The target is a DUF1330 domain-containing protein from Alphaproteobacteria: MAKGYWIGRVDVSDPEGYKEYVAANAAVFRKYGARFLVRGGAFESPEGQSRSRNVVLEFADYATALACYHSPEYQAAKALRDGRSEADMLIIEGYDGPQPG

The starting binder is an antibody Fv with two chains, VH and VL: VH: EVQLVQSGAEVKKPGASVKVSCKASGYRFTSFYAHWVRQAPGQGLEWIGGINPRTGKTFYRRKFQGRVTMTADTSTSTVYMELSSLRSEDTAVYYCARSHSEQGEYFEYWGQGTLVTVSS VL: DVQVTQSPSSLSASVGDRVTITCRSSQSVEDWDERDLLSWYLHKPGKAPQLLIYEASKRASGVPDRFSGSGSGTDFTLTISSLQPEDFATYYCQQTASKEKTFGQGTKVEIK

The two are predicted to dock like this:
């Protein structure tokens, strides 16, 4: 079964306030079995637009990734980042088919 | 090669304004924040503020709020800092810098500096 | 305001000496990803500052391995294991964990 993912690209405008969101989201991510694959790592942006902090979360499947985002617990945590960051969030199904070559 | 090339030295009288430019090359101008840092004679480095050139959003040190304006011109890849109501203590070398892309606002690339002298 | 204080303000040393400089922040510089947002710069008269260390302990590209950073939270140290002639300069730490990006007052390293 293919995994589910969140891909997030974030610019944080209020670093101190953003910590409240991160503290609140930890319990939610633990509940839904989220694992960080990428968490604010070094990057190069050779094409297109980028933001300064990039994250990838992995979930057991696409349905779980969606359920986490739409959960009352996550939506409550998300409200804490209002006015403290701008984000582009994508929830997407993984690919477990054949690889090239 | 990343380069930040600043405008030349300025001599100003108290009460005037100064506008220093910083032309960027060797990277995607809109992908990185630009910052301004100064050093007065015999003093340490002092951060003034920064700008996101993609959005024009600015962040100023509280001390400079109301006297500093930072702008970005994406057509020329140039960042500007204007400081108004100049005083003798504003005499300093002014540097522009670009943040490191990793993790935060570490200043990996710097301009050569612009001396601003404020004297009567 | 986050205050950042370096110690000592100046020191005299000989080529080959081990040099340590400390940096203390009035507040933790740890960000939401538990990284210490503390950097070290070298500055020589007439030249732009040069980044040496970021995230407390990571060397910037091209920086010799005689430079190392350590510490966490509020207390940090820059170490030069064997001082070279080109290392006589002023060193600054900087925190970037808050909205204001505060530098320490500097430490001048002079030839003895």
């Amino acid at each position: 079964m293919a995994k589910g993912y969140w891909i997030g690209r974030v610019d944080v405008s209020d670093p101190e306030g953003y910590k409240e969101y991160v503290a609140a989201n930890a319990a939610v991510f633990r509940k839904y079995g989220a694992r960080f694959l990428v968490r604010g790592g070094a990057f190069e942006s050779p094409e297109g637009q980028s933001r300064s902090r990039n994250v990838v979360l992995e979930f057991a499947d696409y349905a779980t990734a969606l359920a986490c985002y739409h959960s009352p617990e996550y939506q409550a945590a998300k409200a804490l980042r209002d006015g403290r960051s701008e984000a582009d969030m994508l929830i997407i199904e993984g690919y477990d088919g054949p690889q090239p070559g | 090669e990343v380069q930040l090339v600043q405008s030349g030295a300025e001599v100003k009288k108290p009460g005037a304004s100064v506008k220093v430019s910083c032309k960027a090359s060797g990277y995607r101008f809109t992908s990185f924040y630009a910052h301004w840092v100064r050093q007065a004679p015999g003093q340490g480095l002092e951060w003034i503020g920064g700008i996101n050139p993609r959005t024009g959003k600015t962040f100023y040190r509280r001390k400079f709020q109301g006297r500093v304006t930072m702008t970005a011109d994406t057509s020329t890849s140039t960042v500007y800092m204007e400081l108004s109501s100049l005083r003798s203590e504003d005499t300093a070398v002014y540097y522009c810098a670009r943040s490191h892309s990793e993790q935060g606002e570490y200043f990996e690339y710097w301009g050569q500096g612009t001396l601003v002298t404020v004297s009567s | 305001d986050v205050q950042v204080t370096q110690s000592p303000s100046s020191l005299s040393a000989s080529v080959g000496d081990r040099v340590t400089i400390t940096c203390r922040s009035s507040q933790s510089v740890e960000d939401w990803d538990e990284r210490d947002l503390l950097s070290w710069y070298l500055h020589k008269p007439g030249k732009a500052p040069q980044l040496l260390i970021y995230e407390a302990s990571k060397r910037a590209s091209g920086v010799p391995d005689r430079f190392s950073g350590s510490g966490s939270g509020t207390d940090f140290t820059l170490t030069i294991s064997s001082l070279q002639p080109e290392d006589f300069a002023t060193y600054y730490c900087q925190q970037t964990a808050s909205k204001e990006k505060t530098f320490g007052q500097g430490t001048k390293v002079e030839i003895k």

The site has three parts. A target helix presents Pro15, Tyr18, Lys19 and Val22; strands supply Val12, Ser52 and the positively charged Arg39 and Arg53; and a loop runs from Gly40 to Gln49. At the start, CDR-L1 lays VL Trp32 against the helix, pairs VL Asp33 with both arginines and hydrogen-bonds to the target backbone through VL Arg35. VH Arg28 and VH Gln103 touch the loop, while VH Arg54 forms a salt bridge with target Asp11.

Binder residues carry a VH or VL label, and unlabelled residues belong to the target. Numbering is sequential along each chain and follows no antibody scheme. All structures and changes in binding here are computed predictions, not measurements. Each trial is compared with the current lead, which is initially the starting design.

## Trial 1: VH Q103Y

Predicted binding after VH Q103Y is essentially unchanged. In CDR-H3, the glutamine rests against Gly40, whereas the tyrosine meets Pro15 on the helix. Elsewhere, VH Arg98 gains a salt bridge with Glu44. The altered contacts bring no net advantage, and the starting design remains the current lead.

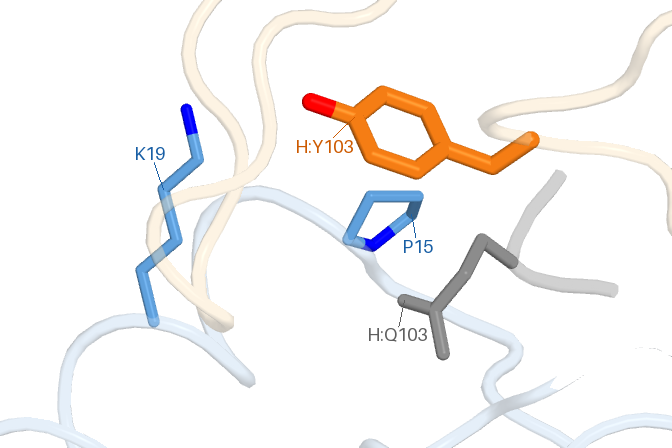
VH Q103Y near target Pro15 and Lys19, with the old binder laid onto the new pose, the old side chain gray, the new one orange and target residues blue. In every panel, a dashed line is a polar contact in that particular model; the description keeps to bonds found in a majority of the models.

## Trial 2: VL R35K

VL R35K likely leaves complex formation unaffected in the model. This CDR-L1 arginine hydrogen-bonds to the backbone of Arg39 and Gly40, and lysine keeps only the bond to Gly40. VH Arg54 also picks up packing with Gln49, and VH Gln103 with Pro15. Another long, positive hydrogen-bond donor appears adequate here, but the current lead keeps its arginine.

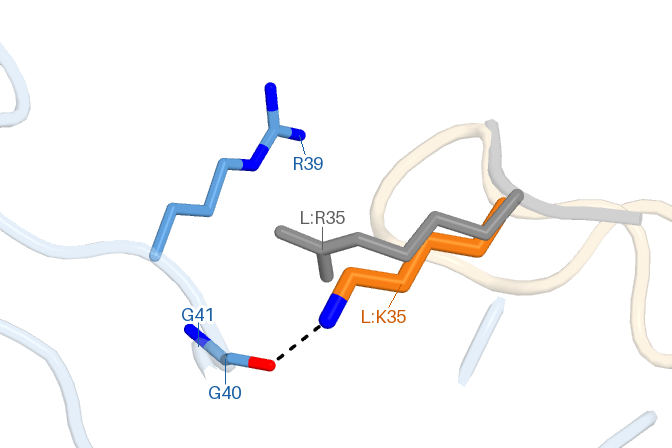
VL R35K beside target Arg39, Gly40 and Gly41.

## Trial 3: VH R28K

Binding is computed for VH R28K, which neither helps nor hurts. The CDR-H1 arginine lies against Pro46 and Gly48 and donates a hydrogen bond to the Gly48 backbone. Lysine retains just the packing with Gly48, while VH His100 gains a bond to the Phe43 backbone. That bond, or the conserved charge, may cushion the loss. The replacement is not kept.

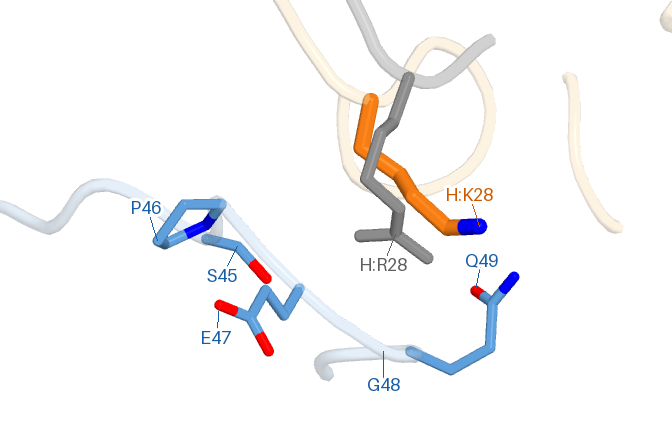
VH R28K along the target loop from Ser45 to Gln49.

## Trial 4: VL D33Q

The VL D33Q variant's predicted grip on the target is looser than before. The CDR-L1 aspartate sits against Arg39 and forms salt bridges with both Arg39 and Arg53. The variant cannot be placed reliably, so its contacts are unknown. Glutamine can hydrogen-bond but has no charge to offer two arginines, which probably explains the decline. The aspartate stays.

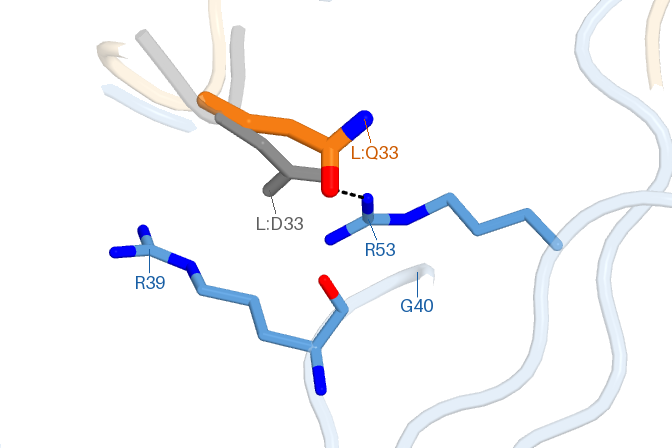
VL D33Q with target Arg39, Gly40 and Arg53.

## Trial 5: VH G104K

VH G104K is worth a look, because it improves predicted binding. The CDR-H3 glycine has no consistent contact with the target, whereas lysine hydrogen-bonds to the Gly40 backbone, although it brings a positive charge close to Arg53.

The binder also shifts on the target. VH Phe32 now meets Glu44, VL Glu34 forms a salt bridge with Arg39, and VH Arg54 loses both its bridge with Asp11 and its unfavorable proximity to Arg51. The gain may therefore reflect the new seating as well as the lysine's own bond. This variant becomes the current lead.

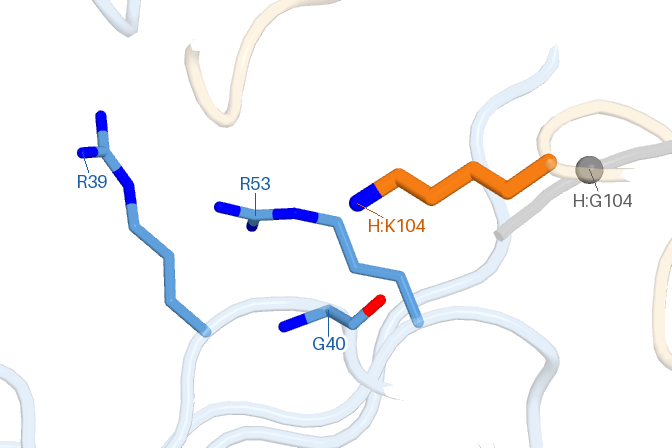
VH G104K near target Arg39, Gly40 and Arg53.

## Trial 6: VH R28Y + VH H100Y

Relative to the current lead, VH R28Y + VH H100Y is predicted to disfavor complex formation. In the shifted pose, VH Arg28 bonds to the backbone of Ser45 and Gly48 and touches Pro46 and Glu47. VH His100, in CDR-H3, lies against Phe43 and bonds to its backbone.

The tyrosines offer only packing, VH Tyr28 with Glu44 and Pro46, and VH Tyr100 with Ala42. VH Ser31 gains contact with Glu44 and VH Ser101 with Phe43, but VL Glu34 loses its salt bridge. Giving up polar bonds is a plausible cause, though this trial alone cannot divide the blame. Neither replacement is kept.

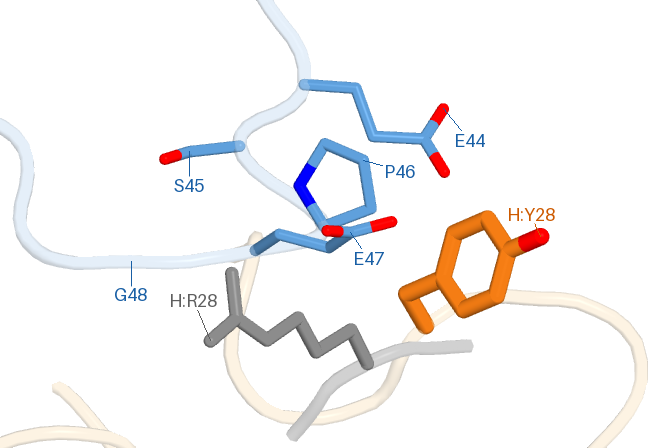
VH R28Y against the target loop from Glu44 to Gly48.

## Trial 7: VH R28W

Predicted binding after VH R28W is greatly reduced. The replacement removes the arginine that bonds to Ser45 and Gly48, and no dependable structure shows where tryptophan goes. Since lysine is tolerated in the starting design, a flexible, positive side chain seems to suit this loop, with its acidic Glu44 and Glu47, better than a bulky ring. The current lead stands.

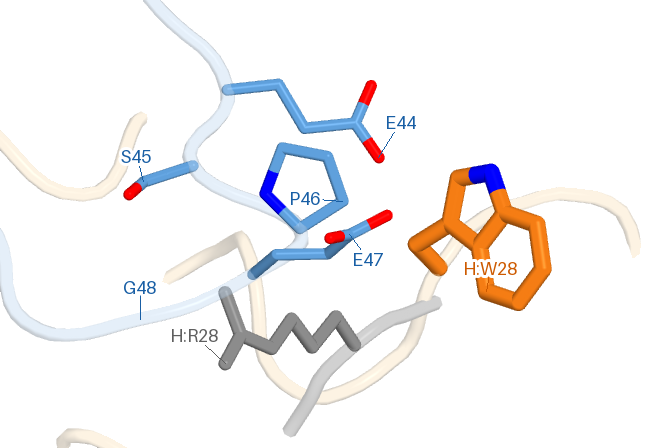
VH R28W with target Glu44, Ser45, Pro46, Glu47 and Gly48.

## Trial 8: VH S101Y

VH S101Y is expected to leave complex formation unaffected. The CDR-H3 serine only grazes Ser52. Tyrosine packs against both Phe43 and Ser52, and VH Lys104 gains contact with Gly41 and Ala42. There is evidently room for a ring, but the contacts do not explain why the extra packing earns nothing. Serine is retained.

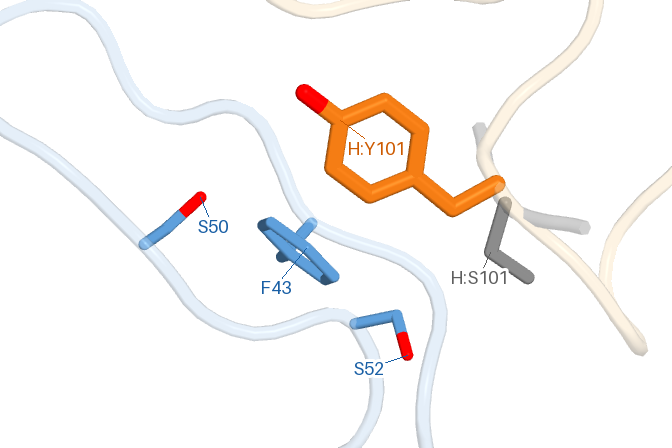
VH S101Y near target Phe43, Ser50 and Ser52.

## Trial 9: VL D33T

Binding is computed for VL D33T, which hurts it severely. The aspartate still bridges Arg39 and Arg53 in the current lead, while the threonine variant has no trustworthy placement. Threonine is short and branched and glutamine is longer, yet both do worse than aspartate, pointing to the missing negative charge as the shared problem. The replacement is dropped.

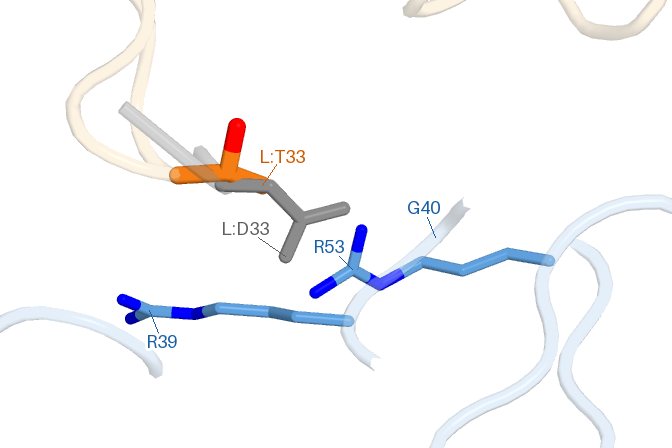
VL D33T beside target Arg39, Gly40 and Arg53.

## Trial 10: VH H100Y

The VH H100Y variant's modelled grip is no tighter or looser than before. Tyrosine gives up histidine's bond to the Phe43 backbone, but still touches that residue and adds Ala42. Because this replacement is tolerated alone, the loss in trial 6 probably comes from VH R28Y or from the combination. The current lead keeps histidine.

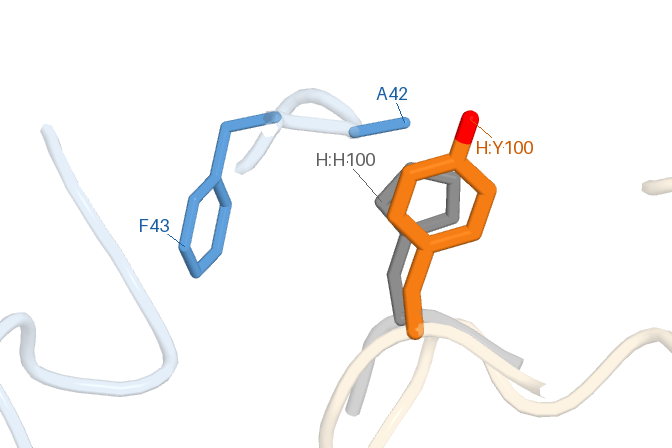
VH H100Y next to target Ala42 and Phe43.

## Trial 11: VL R35S

VL R35S is worth a look, because it sharply impairs predicted binding. In the current lead, the arginine hydrogen-bonds to the Arg39 backbone; with serine, the arrangement of the complex is uncertain. Given the earlier tolerance of lysine, this position seems to need reach, positive charge or both, and serine has neither. Arginine stays.

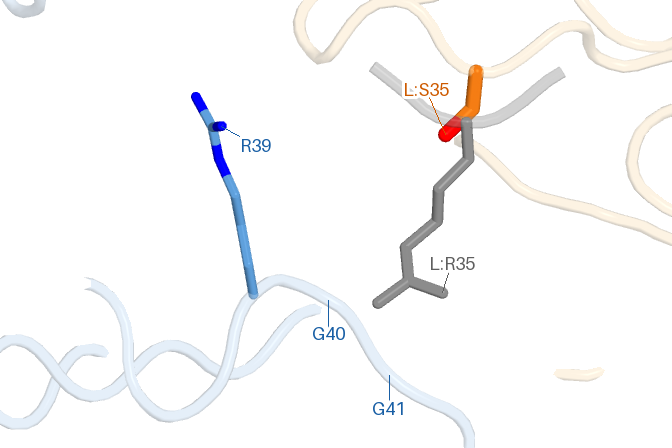
VL R35S with target Arg39, Gly40 and Gly41.

## Trial 12: VH R54Q

Relative to the current lead, VH R54Q seems to leave modelled complex formation unaffected. This CDR-H2 arginine, no longer paired with Asp11, rests against Gln49. Glutamine preserves that contact and adds a hydrogen bond to the Ser50 backbone. The positive charge appears dispensable in this pose, but the replacement offers no advantage and is not carried forward.

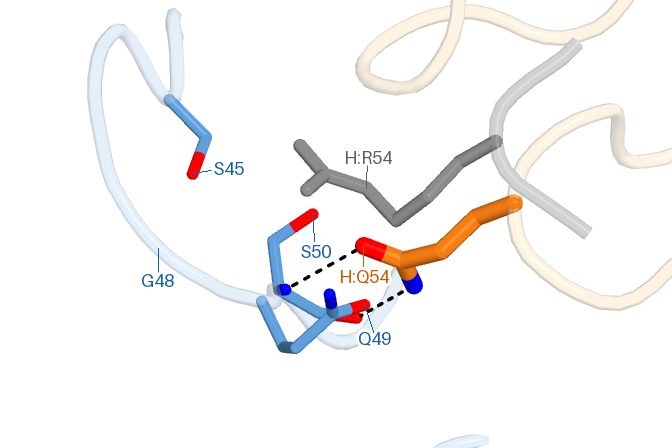
VH R54Q near target Ser45, Gly48, Gln49 and Ser50.

## Trial 13: VH Q103W

Predicted binding after VH Q103W is about the same. The glutamine now only brushes Pro15, whereas tryptophan packs against it and hydrogen-bonds to the Val12 backbone. VH Phe32 loses its contact with Glu44, which may offset those gains. As with tyrosine, a ring reaching toward the helix gives no net benefit, and the current lead is unchanged.

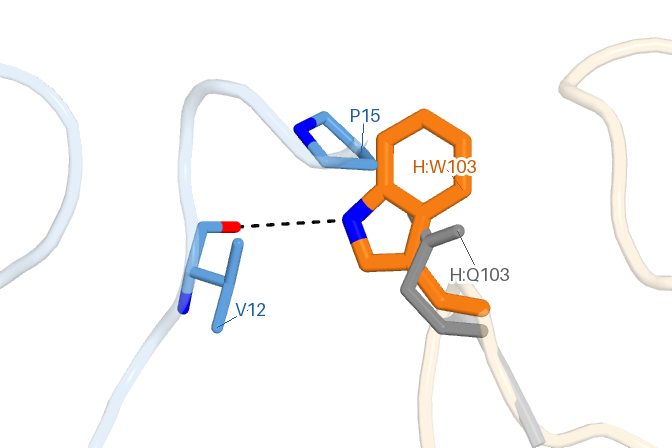
VH Q103W beside target Val12 and Pro15.

## Trial 14: VL E34D

VL E34D likely has no effect on computed complex formation. At this CDR-L1 position, glutamate and aspartate both form a salt bridge with Arg39. The pairing apparently tolerates an acid shorter by one methylene group, perhaps because arginine is flexible enough to adjust. Glutamate is retained.

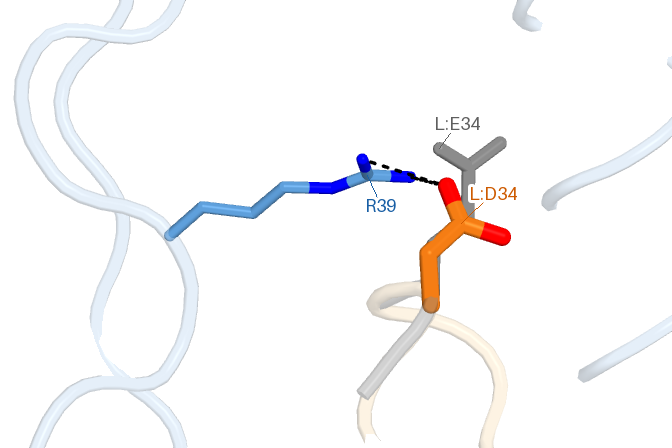
VL E34D with target Arg39.

## Trial 15: VL W32S + VL D33I

Binding is computed for VL W32S + VL D33I, which hurts it greatly. In the current lead, VL Trp32 covers Val12, Pro15, Tyr18, Val22 and Arg53, and its backbone bonds to Arg39. Next to it, VL Asp33 pairs with both arginines.

The variant yields no reliable structure, but serine cannot supply a ring's broad surface, and isoleucine cannot form salt bridges. Since other replacements of the aspartate are damaging alone, the cost of losing the tryptophan cannot be read from this pair. Both replacements are discarded.

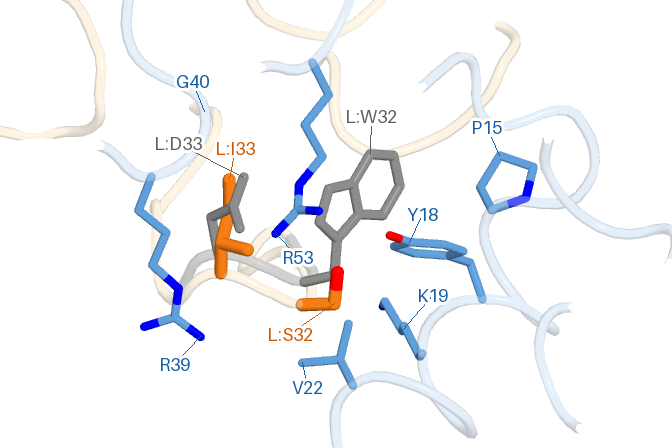
VL W32S + VL D33I laid onto the earlier design's pose, with target Pro15, Tyr18, Lys19, Val22, Arg39, Gly40 and Arg53.

## Trial 16: VH Q103N

The VH Q103N variant's predicted grip is much tighter than before. Where glutamine makes only glancing contact with Pro15, asparagine hydrogen-bonds to the backbone of Gly41, Phe43 and Ser52 and nestles against the latter two. Neighboring VH Lys104 gains packing with Gly41 and Ala42.

Both side chains end in an amide, which can donate and accept hydrogen bonds, so the difference is probably geometric. The shorter one seems to hold its amide where the loop and strand backbones can engage it, a fit that glutamine, tyrosine and tryptophan do not achieve. This variant, which also carries VH G104K, becomes the current lead.

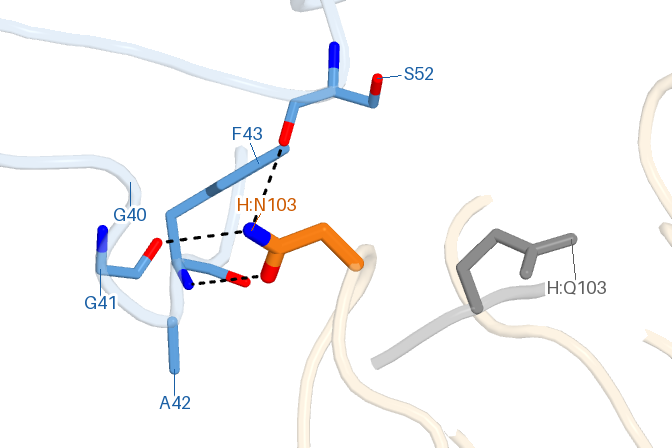
VH Q103N with target Gly40 to Phe43 and Ser52, the old binder laid onto the new pose.

## Trial 17: VH R54Y + VL W32Y

VH R54Y + VL W32Y is worth a look, because it greatly improves predicted binding. In the current lead, VH Arg54 both touches and hydrogen-bonds to Gln49, and VH Tyr54 keeps only the packing. VL Tyr32 preserves the tryptophan's contacts with Val12, Pro15, Tyr18 and Arg53 but lets go of Val22. Its backbone also makes a bond to Arg39 that the current lead lacks.

A smaller ring may let CDR-L1 settle better, and removing a positive charge may help near an arginine-rich surface. However, these modest contact changes do not readily explain so large a gain, and neither replacement is tested alone. Both are carried forward.

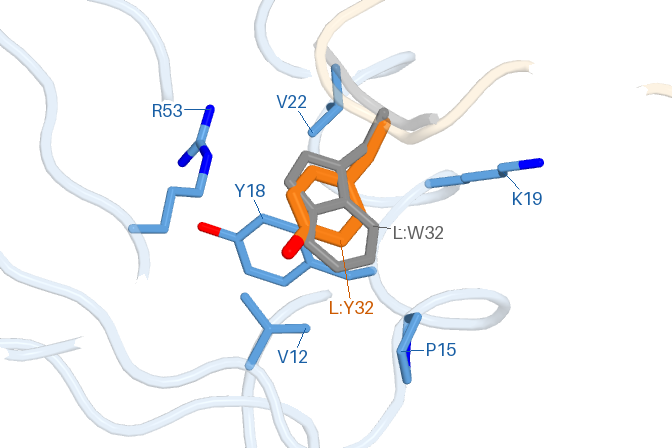
VL W32Y among target Val12, Pro15, Tyr18, Lys19, Val22 and Arg53.

## The resulting design

The best design of the series carries VH R54Y + VH Q103N + VH G104K + VL W32Y. It is predicted to bind far better than the start, and its interface is modelled with confidence.

Its sequence is: VH: EVQLVQSGAEVKKPGASVKVSCKASGYRFTSFYAHWVRQAPGQGLEWIGGINPYTGKTFYRRKFQGRVTMTADTSTSTVYMELSSLRSEDTAVYYCARSHSENKEYFEYWGQGTLVTVSS VL: DVQVTQSPSSLSASVGDRVTITCRSSQSVEDYDERDLLSWYLHKPGKAPQLLIYEASKRASGVPDRFSGSGSGTDFTLTISSLQPEDFATYYCQQTASKEKTFGQGTKVEIK

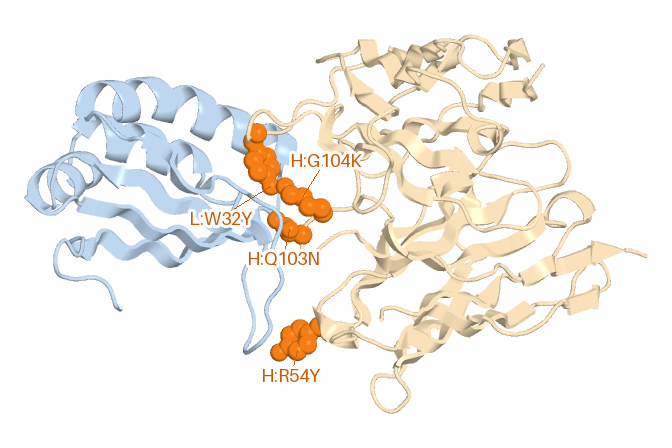
The whole final complex, with the target pale blue, the binder pale orange and side chains that differ from the start shown as orange spheres.

## What this target wants

In CDR-L1, the predictions favor acids facing the target's arginines. VL Asp33 pairs with Arg39 and Arg53, supported by either glutamate or aspartate at VL 34. VL 35 suits a long, positive donor, arginine or lysine, that reaches the target backbone. An aromatic ring at VL 32 covers the patch around Pro15 and Tyr18, with tyrosine favored when accompanied by VH Tyr54 against Gln49.

Along the target loop, the predictions favor hydrogen bonds to the backbone: a short amide at VH 103, lysine at VH 104 and arginine at VH 28, where lysine is also tolerated in the starting pose. VH Glu102 bonds to Phe43 and Ser45 in the final model as well, though no trial tests its importance.

The replacements to avoid, according to these predictions, are a neutral residue at VL 33, a short one such as serine at VL 35 and a bulky aromatic at VH 28. Larger rings at VH 100, VH 101 and VH 103 are accommodated but bring no expected gain in binding. In CDR-H3, a well-placed polar group appears to count for more than added bulk.